Nanobody changes against a tetratricopeptide repeat protein

A glycine, the one residue in the site without a side chain, sat in a helix directly before a tyrosine. It belonged to the target, a tetratricopeptide repeat domain-containing protein from Nitrososphaerota, of which the sequence here may be a single domain. The binder was a nanobody (VHH). All structures and binding effects below were computed, and none was measured.

Target sequence: MQDITHETKKLSNVSPEAINTLYDDGKLLLCMGKYEEALQCYDRILEISPSSKRAEGYKGLALFKLKRHAEASQCYERALS

Starting nanobody: QWQLVESGGGLVQAGGSLRLSCTASGRTFGIYVTGWYRQTAGNEREWVAFIDSSGDTAYADSVKGRFTISRDNAKNTVYLQMNSLKPEDTAVYYCARIIYYSRSASLAAYWGQGTPVTVSS

Folding the sequences together gives this model.
Amino acid sequence: MQDITHETKKLSNVSPEAINTLYDDGKLLLCMGKYEEALQCYDRILEISPSSKRAEGYKGLALFKLKRHAEASQCYERALS
Amino acid sequence: QWQLVESGGGLVQAGGSLRLSCTASGRTFGIYVTGWYRQTAGNEREWVAFIDSSGDTAYADSVKGRFTISRDNAKNTVYLQMNSLKPEDTAVYYCARIIYYSRSASLAAYWGQGTPVTVSS
């Protein structure tokens, strides 16, 4: 039973440890081929830190694997800027 | 210091072909994506094509069926074969790569210096 999603949505003052956990979870999910779930991790990071080039780069990777190429290209361009 | 160097640009008549090359200064292992973008004066860069480290490809709608991205890992080179060229393809073409490090959440992002392509009518 998983009922923790409401807790992850509540904070605007998210700790650096929470962001690092999202990156770690996202990378594990990418390695497992769970690209939609990885994308959700990077979307959460971008809610906290909208200017993160790192998160855009990882989001682009997830989108590319999901065959969402035009969206991936926009994320990659922001990561490259 | 890591570099991407483009080559193969030039002047060609409409309907012609060119092959662009993007050569990395060193071998890239692991997960990465390489892409081509193009830019005309006064406009934002436009995505053209991607190839990832697994060999999967993607193309912008404006170039599908005419352009092919491929790679030669032994030469650290990614190619963009451009066929059936149109005057609208005139731009400076940039190679770009994003590298995802295996031991951290870090990444590195690089642009090449660009190679100009002019397609005359």
């Amino acid at each position: 039973m998983q009922d923790i999603t409401h807790e992850t949505k509540k904070l605007s003052n998210v700790s650096p440890e929470a962001i690092n956990t999202l990156y770690d979870d996202g990378k594990l999910l990418l390695c497992m081929g769970k690209y939609e779930e990885a994308l959700q991790c990077y979307d959460r990071i971008l809610e906290i830190s909208p200017s993160s080039k790192r998160a855009e780069g990882y989001k682009g990777l997830a989108l590319f694997k999901l065959k969402r190429h035009a969206e991936a290209s926009q994320c990659y361009e922001r990561a490259l800027s | 210091q890591w570099q991407l160097v483009e080559s193969g640009g030039g002047l060609v008549q409409a309907g012609g072909s060119l092959r662009l090359s993007c050569t990395a200064s060193g071998r890239t292992f692991g997960i990465y994506v390489t892409g081509w973008y193009r830019q005309t004066a006064g406009n934002e860069r436009e995505w053209v094509a991607f190839i990832d480290s697994s060999g999967d490809t993607a193309y912008a709608d404006s170039v599908k069926g005419r352009f092919t991205i491929s790679r030669d890992n032994a030469k650290n080179t990614v190619y963009l074969q451009m066929n059936s060229l149109k005057p609208e393809d005139t731009a400076v073409y940039y190679c770009a790569r994003i590298i995802y490090y295996s031991r951290s959440a870090s990444l590195a992002a690089y642009w090449g210096q660009g190679t100009p392509v002019t397609v005359s009518s």

Residues were numbered sequentially along each chain, not by an antibody scheme. In the starting model, the nanobody's third binding loop, CDR3, reached target residues from Y23 to L80. CDR1 touched the target's L61 and Y76, CDR2 gathered around its F64, and framework residues lay along the stretch from H69 to L80.

The first candidate carried A105S in CDR3 and ranked higher than the start. Alanine had rested against the target's Y23, and serine did the same, while a hydrogen bond appeared elsewhere between binder S54 and target K65. A small hydroxyl may suit this partly polar surface, but the local contacts did not explain the gain. The change was kept.

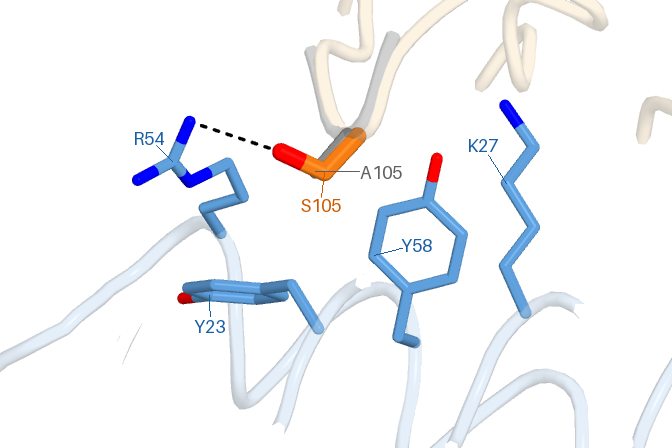
A105S near target Y23, K27, R54 and Y58, with the old side chain in gray, the new one in orange and the target's residues in blue. Each close-up shows one of several predicted models, with close polar atoms joined by dashes; only those that persist from model to model count as bonds in the text.

I98F, in CDR3, was predicted to be very harmful. Isoleucine had lain against the target's Y76 and L80, and with phenylalanine the nanobody could not be placed reliably. Both side chains are hydrophobic, so the larger, rigid ring may simply not have fitted, though there were no new contacts to confirm this. I98 stayed.

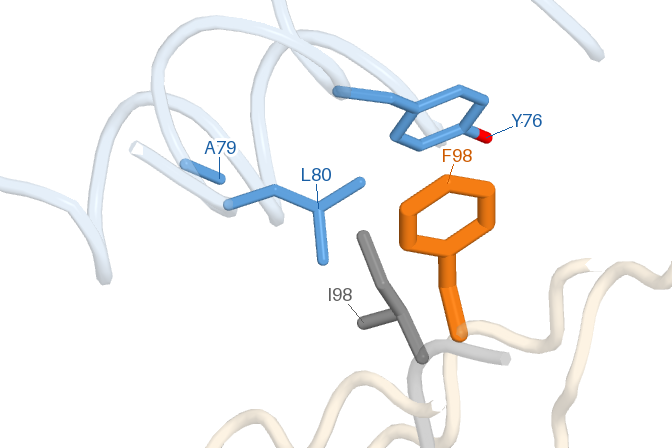
I98F beside target Y76, A79 and L80.

The next candidate combined T28V in CDR1 with F50L in CDR2, and predicted affinity rose. Position 28 made no lasting contact with the target as either residue. Leucine at 50 met the same target residues as phenylalanine, F64, S73 and Y76, suggesting that this largely hydrophobic patch did not need an aromatic partner. Elsewhere, binder D56 gained contact with target F64, and binder S102 lost a backbone hydrogen bond to target K27. Neither change could be credited alone, and both were carried forward.

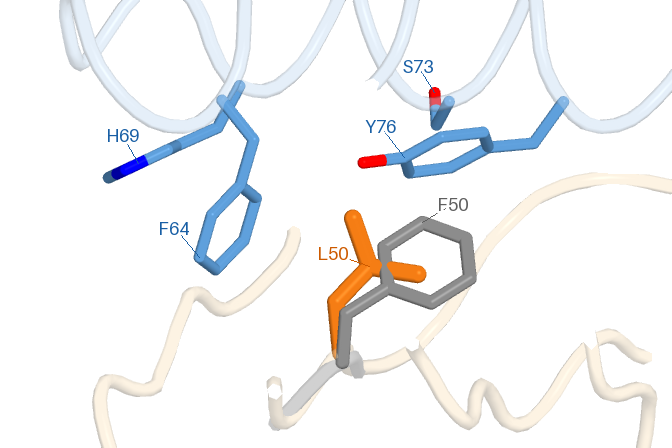
F50L among target F64, H69, S73 and Y76.

With Y100K in CDR3, predicted affinity fell sharply. The tyrosine had covered the target's G57, Y58 and L61 and formed a hydrogen bond to the G57 backbone. Lysine gave no trustworthy arrangement of the complex. A glycine leaves a shallow hollow on a helix, which a flexible, charged chain would probably fill less well than a flat ring. The change was dropped.

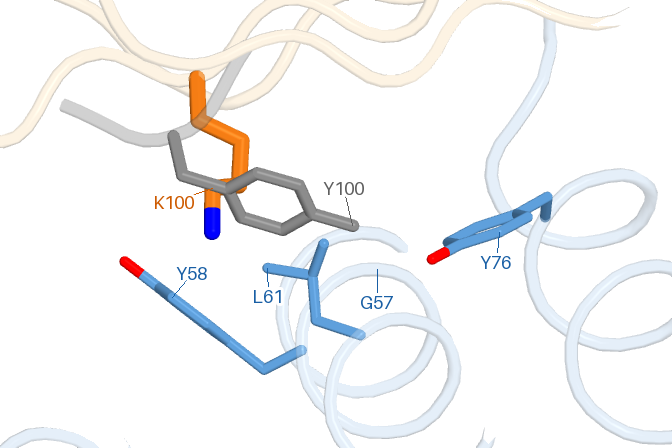
Y100K facing target G57, Y58, L61 and Y76.

L50I in CDR2 and L107W in CDR3 together ranked far lower than the best design so far. Each position kept its target partners: F64, S73 and Y76 for residue 50, and R54, G57 and Y58 for residue 107. However, binder I31 left target L61, and binder Y101 and S104 lost their backbone hydrogen bonds to target K27, although binder D56 gained a salt bridge to target K65. The bulky tryptophan may have displaced the loop, but isoleucine's different branching could also have contributed. Neither was retained.

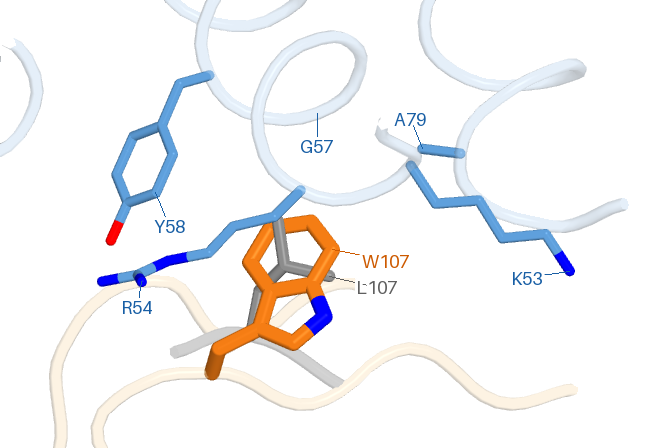
L107W with target K53, R54, G57, Y58 and A79.

Pairing Y100F with the reversion S105A, both in CDR3, was predicted to impair binding. Phenylalanine still covered the target's G57, Y58 and L61 but, lacking a hydroxyl, made no hydrogen bond to G57. Alanine touched target R54 as well as Y23. The backbone bonds from binder Y101 and S104 to target K27 disappeared, as did that from binder S106 to target Y58. New contacts, including a bond from binder S102 to target K27, apparently did not compensate. This candidate could not separate the two changes, and both were set aside.

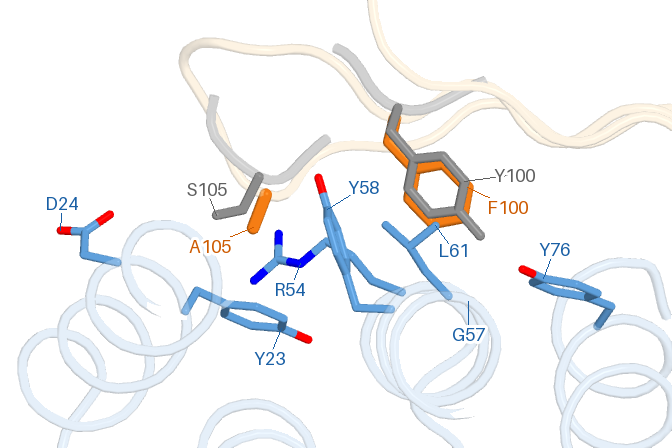
Y100F and S105A with target residues including Y23, R54, G57, Y58 and L61.

S102L, in CDR3, was predicted to improve binding. Serine had only grazed the target's K27, whereas leucine settled against its Y58. The loop's backbone hydrogen bonds also shifted: binder Y101 switched from target K27 to Y58, binder R103 replaced S104 as a partner of K27, and binder S105 gained a bond to target R54. Covering the tyrosine ring with a hydrophobic side chain plausibly helped and may have seated the loop better. This became the best design so far.

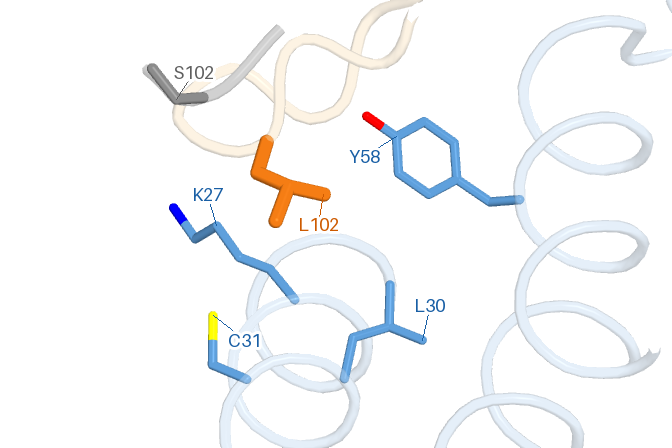
S102L near target K27, L30, C31 and Y58.

The candidate with S105D in CDR3 ranked lower. Aspartate preserved serine's contact with target Y23 and its backbone bond to target R54. It added a salt bridge to the target's K27, but also brought its negative charge close to the target's D24. That repulsion, perhaps with the cost of stripping water from a carboxylate, seemed to outweigh the new pairing. Serine remained.

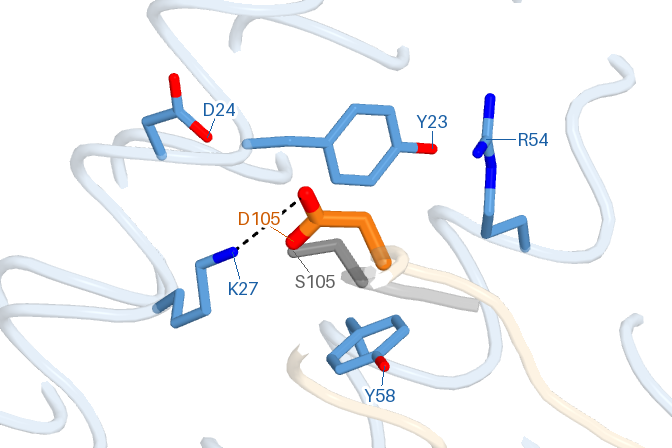
S105D among target Y23, D24, K27, R54 and Y58.

Y100L, in CDR3, was predicted to impair binding severely. Leucine reached the same target residues, G57, Y58 and L61, without the hydrogen bond to G57. Its neighbours in the loop were disturbed: binder L102 traded its hold on target Y58 for a backbone bond to target K27, binder R103 lost its own bond to K27, and binder S105 left target Y23. Hydrophobic character alone appeared insufficient here, and the tyrosine was kept.

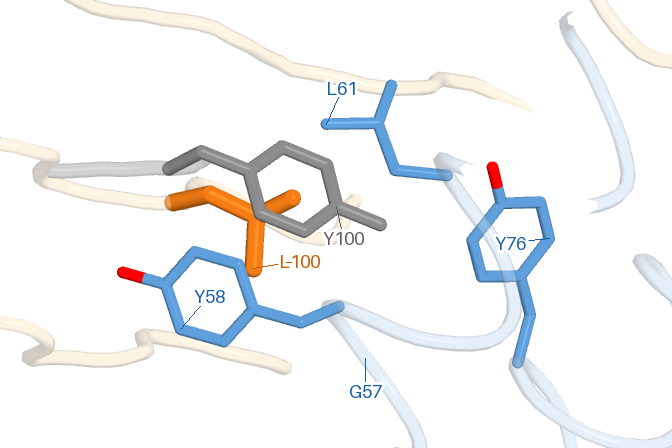
Y100L against target G57, Y58, L61 and Y76.

Predicted affinity fell with L102Q in CDR3. Glutamine gave up leucine's contact with target Y58 and made only a backbone hydrogen bond to target K27. The loop returned to its earlier pattern, with binder Y101 and S104 bonded to K27. Since glutamine is fairly long but polar, this suggested that leucine's advantage lay in being hydrophobic more than in being larger than serine. L102 stayed.

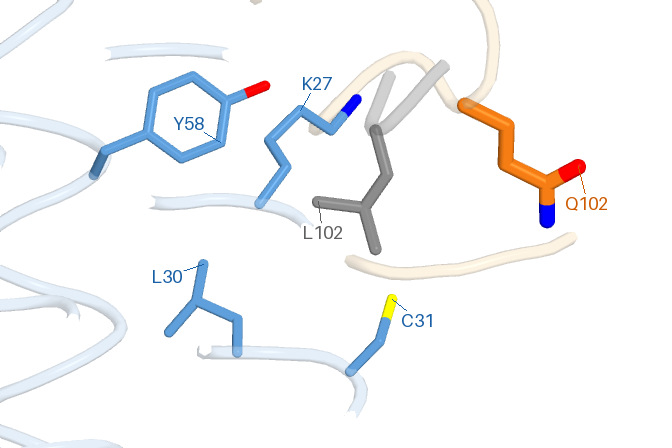
L102Q beside target K27, L30, C31 and Y58.

L50N in CDR2, combined with S105D in CDR3, ranked far lower. Asparagine kept contact with target F64 and Y76 but lost S73, and aspartate again lay near both K27 and D24 of the target. Hydrogen bonds from binder Y37 to target S73 and from binder R103 to target K27 were lost. Because S105D alone had cost less, the extra penalty probably came from placing a polar amide against two aromatic rings. Both changes were discarded.

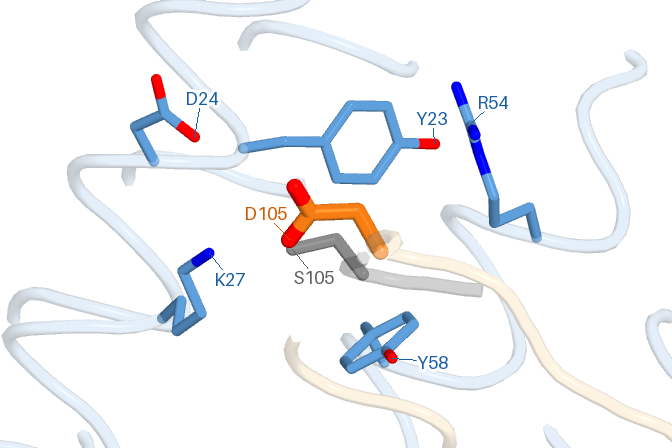
S105D in the paired candidate, with target Y23, D24, K27, R54 and Y58.

Y100F on its own was predicted to be harmless, ranking about level with the best design so far. The ring stayed on target G57, Y58 and L61 without the bond to G57, and binder W47 gained a hydrogen bond to target S73. Set beside lysine and leucine, this implied that the aromatic ring mattered more than the hydroxyl. It also pointed toward S105A in the earlier pair, though that candidate had lacked L102. With no gain, the change was not adopted.

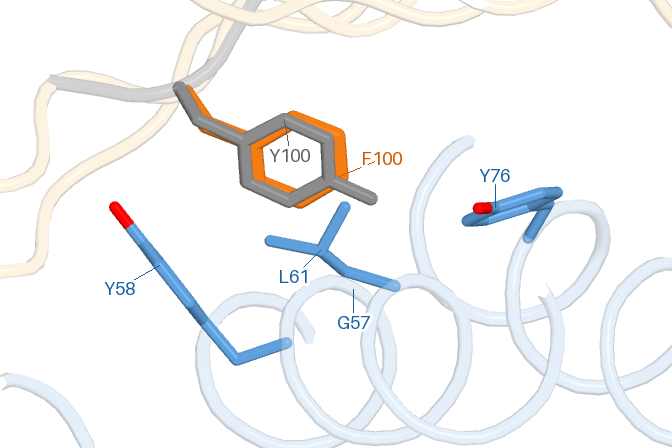
Y100F facing target G57, Y58, L61 and Y76.

R103M, in CDR3, left predicted affinity essentially unchanged. Arginine and methionine both bonded to the target's K27 through their backbone, which probably explained why the side chain's charge was dispensable. R103 was retained.

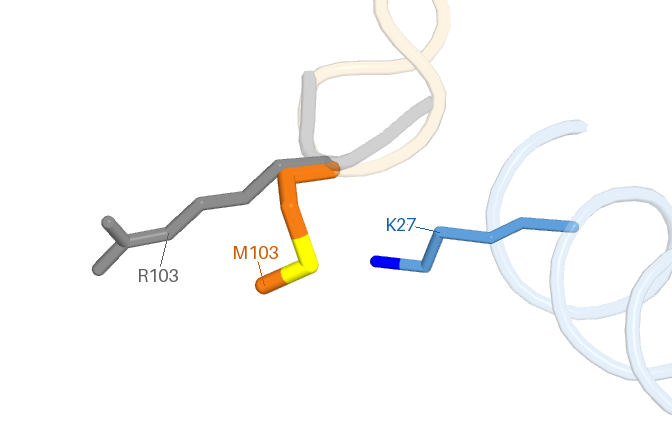
R103M next to target K27.

The candidate carrying I31V in CDR1 ranked about the same. Valine, one carbon smaller, still leaned on the target's L61, so isoleucine's extra reach seemed to add little. The design kept I31.

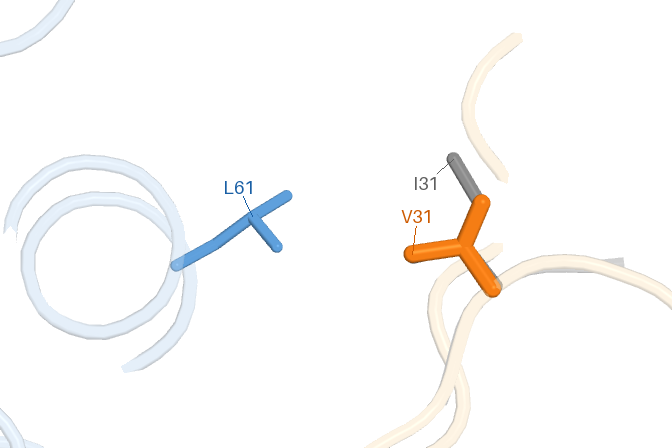
I31V next to target L61.

D56V, in CDR2, was predicted to be neither helpful nor harmful. Aspartate had touched target F64 and formed a salt bridge with target K67, and valine kept only the F64 contact. The bridge may have been worth little, as is common near water, or a more hydrophobic contact may have offset its loss. D56 stayed.

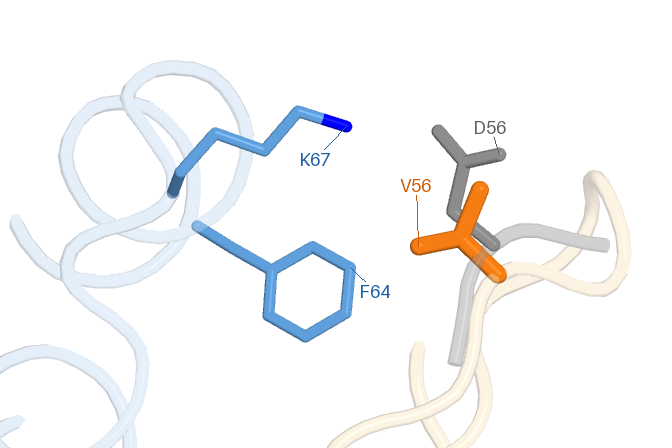
D56V with target F64 and K67.

When I98P and L102Y were made together in CDR3, predicted affinity fell steeply. Isoleucine had contacted target Y76 and L80, and leucine target Y58, but the new complex was too uncertain for its contacts to be read. Proline restricts the backbone and may have distorted the base of the loop, while tyrosine may have been too large at 102. Neither was tested alone, and neither was kept.

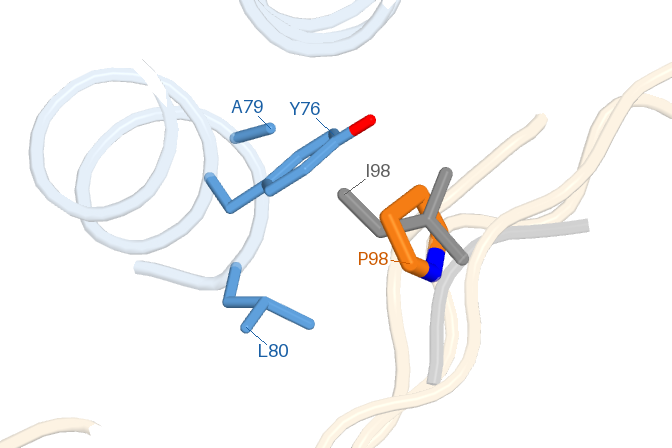
I98P near target Y76, A79 and L80.

The best design overall was the one reached with S102L, carrying T28V, F50L, S102L and A105S. It ranked far higher than the start, and its interface was predicted with confidence.

Final nanobody: QWQLVESGGGLVQAGGSLRLSCTASGRVFGIYVTGWYRQTAGNEREWVALIDSSGDTAYADSVKGRFTISRDNAKNTVYLQMNSLKPEDTAVYYCARIIYYLRSSSLAAYWGQGTPVTVSS

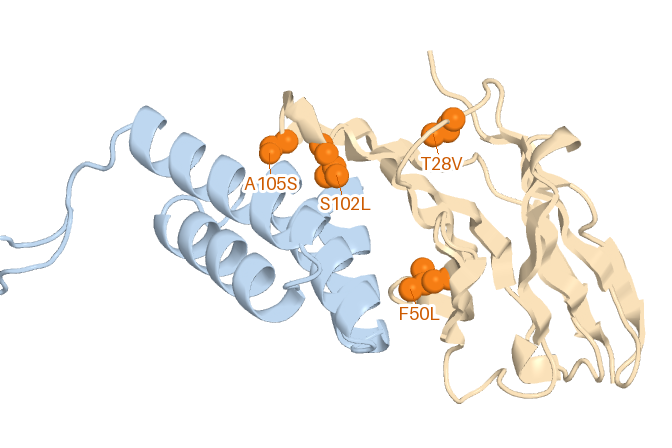
The whole final complex, with the target in pale blue, the binder in pale orange and the side chains that differ from the start as orange spheres.

The predictions favored a binder that covered this target's helices with well-fitted hydrophobic side chains, supported by backbone hydrogen bonds from CDR3 to target K27, R54 and Y58. In that loop they favored an aromatic ring at 100, tyrosine or phenylalanine, over target G57, Y58 and L61. They also favored isoleucine at 98 against target Y76 and L80, leucine at 102 on target Y58, and a small, uncharged serine at 105 beside target Y23. Leucine suited both 50 in CDR2 and 107 in CDR3, though that evidence came from paired changes. Binder positions 31, 56 and 103 each tolerated the one substitution tried.

The predictions argued against lysine or leucine at 100, phenylalanine at 98, polar residues at 102 and probably 50, and a negative charge at 105 near target D24. Less certainly, they also disfavored proline at 98 and tryptophan at 107, each seen only alongside another change.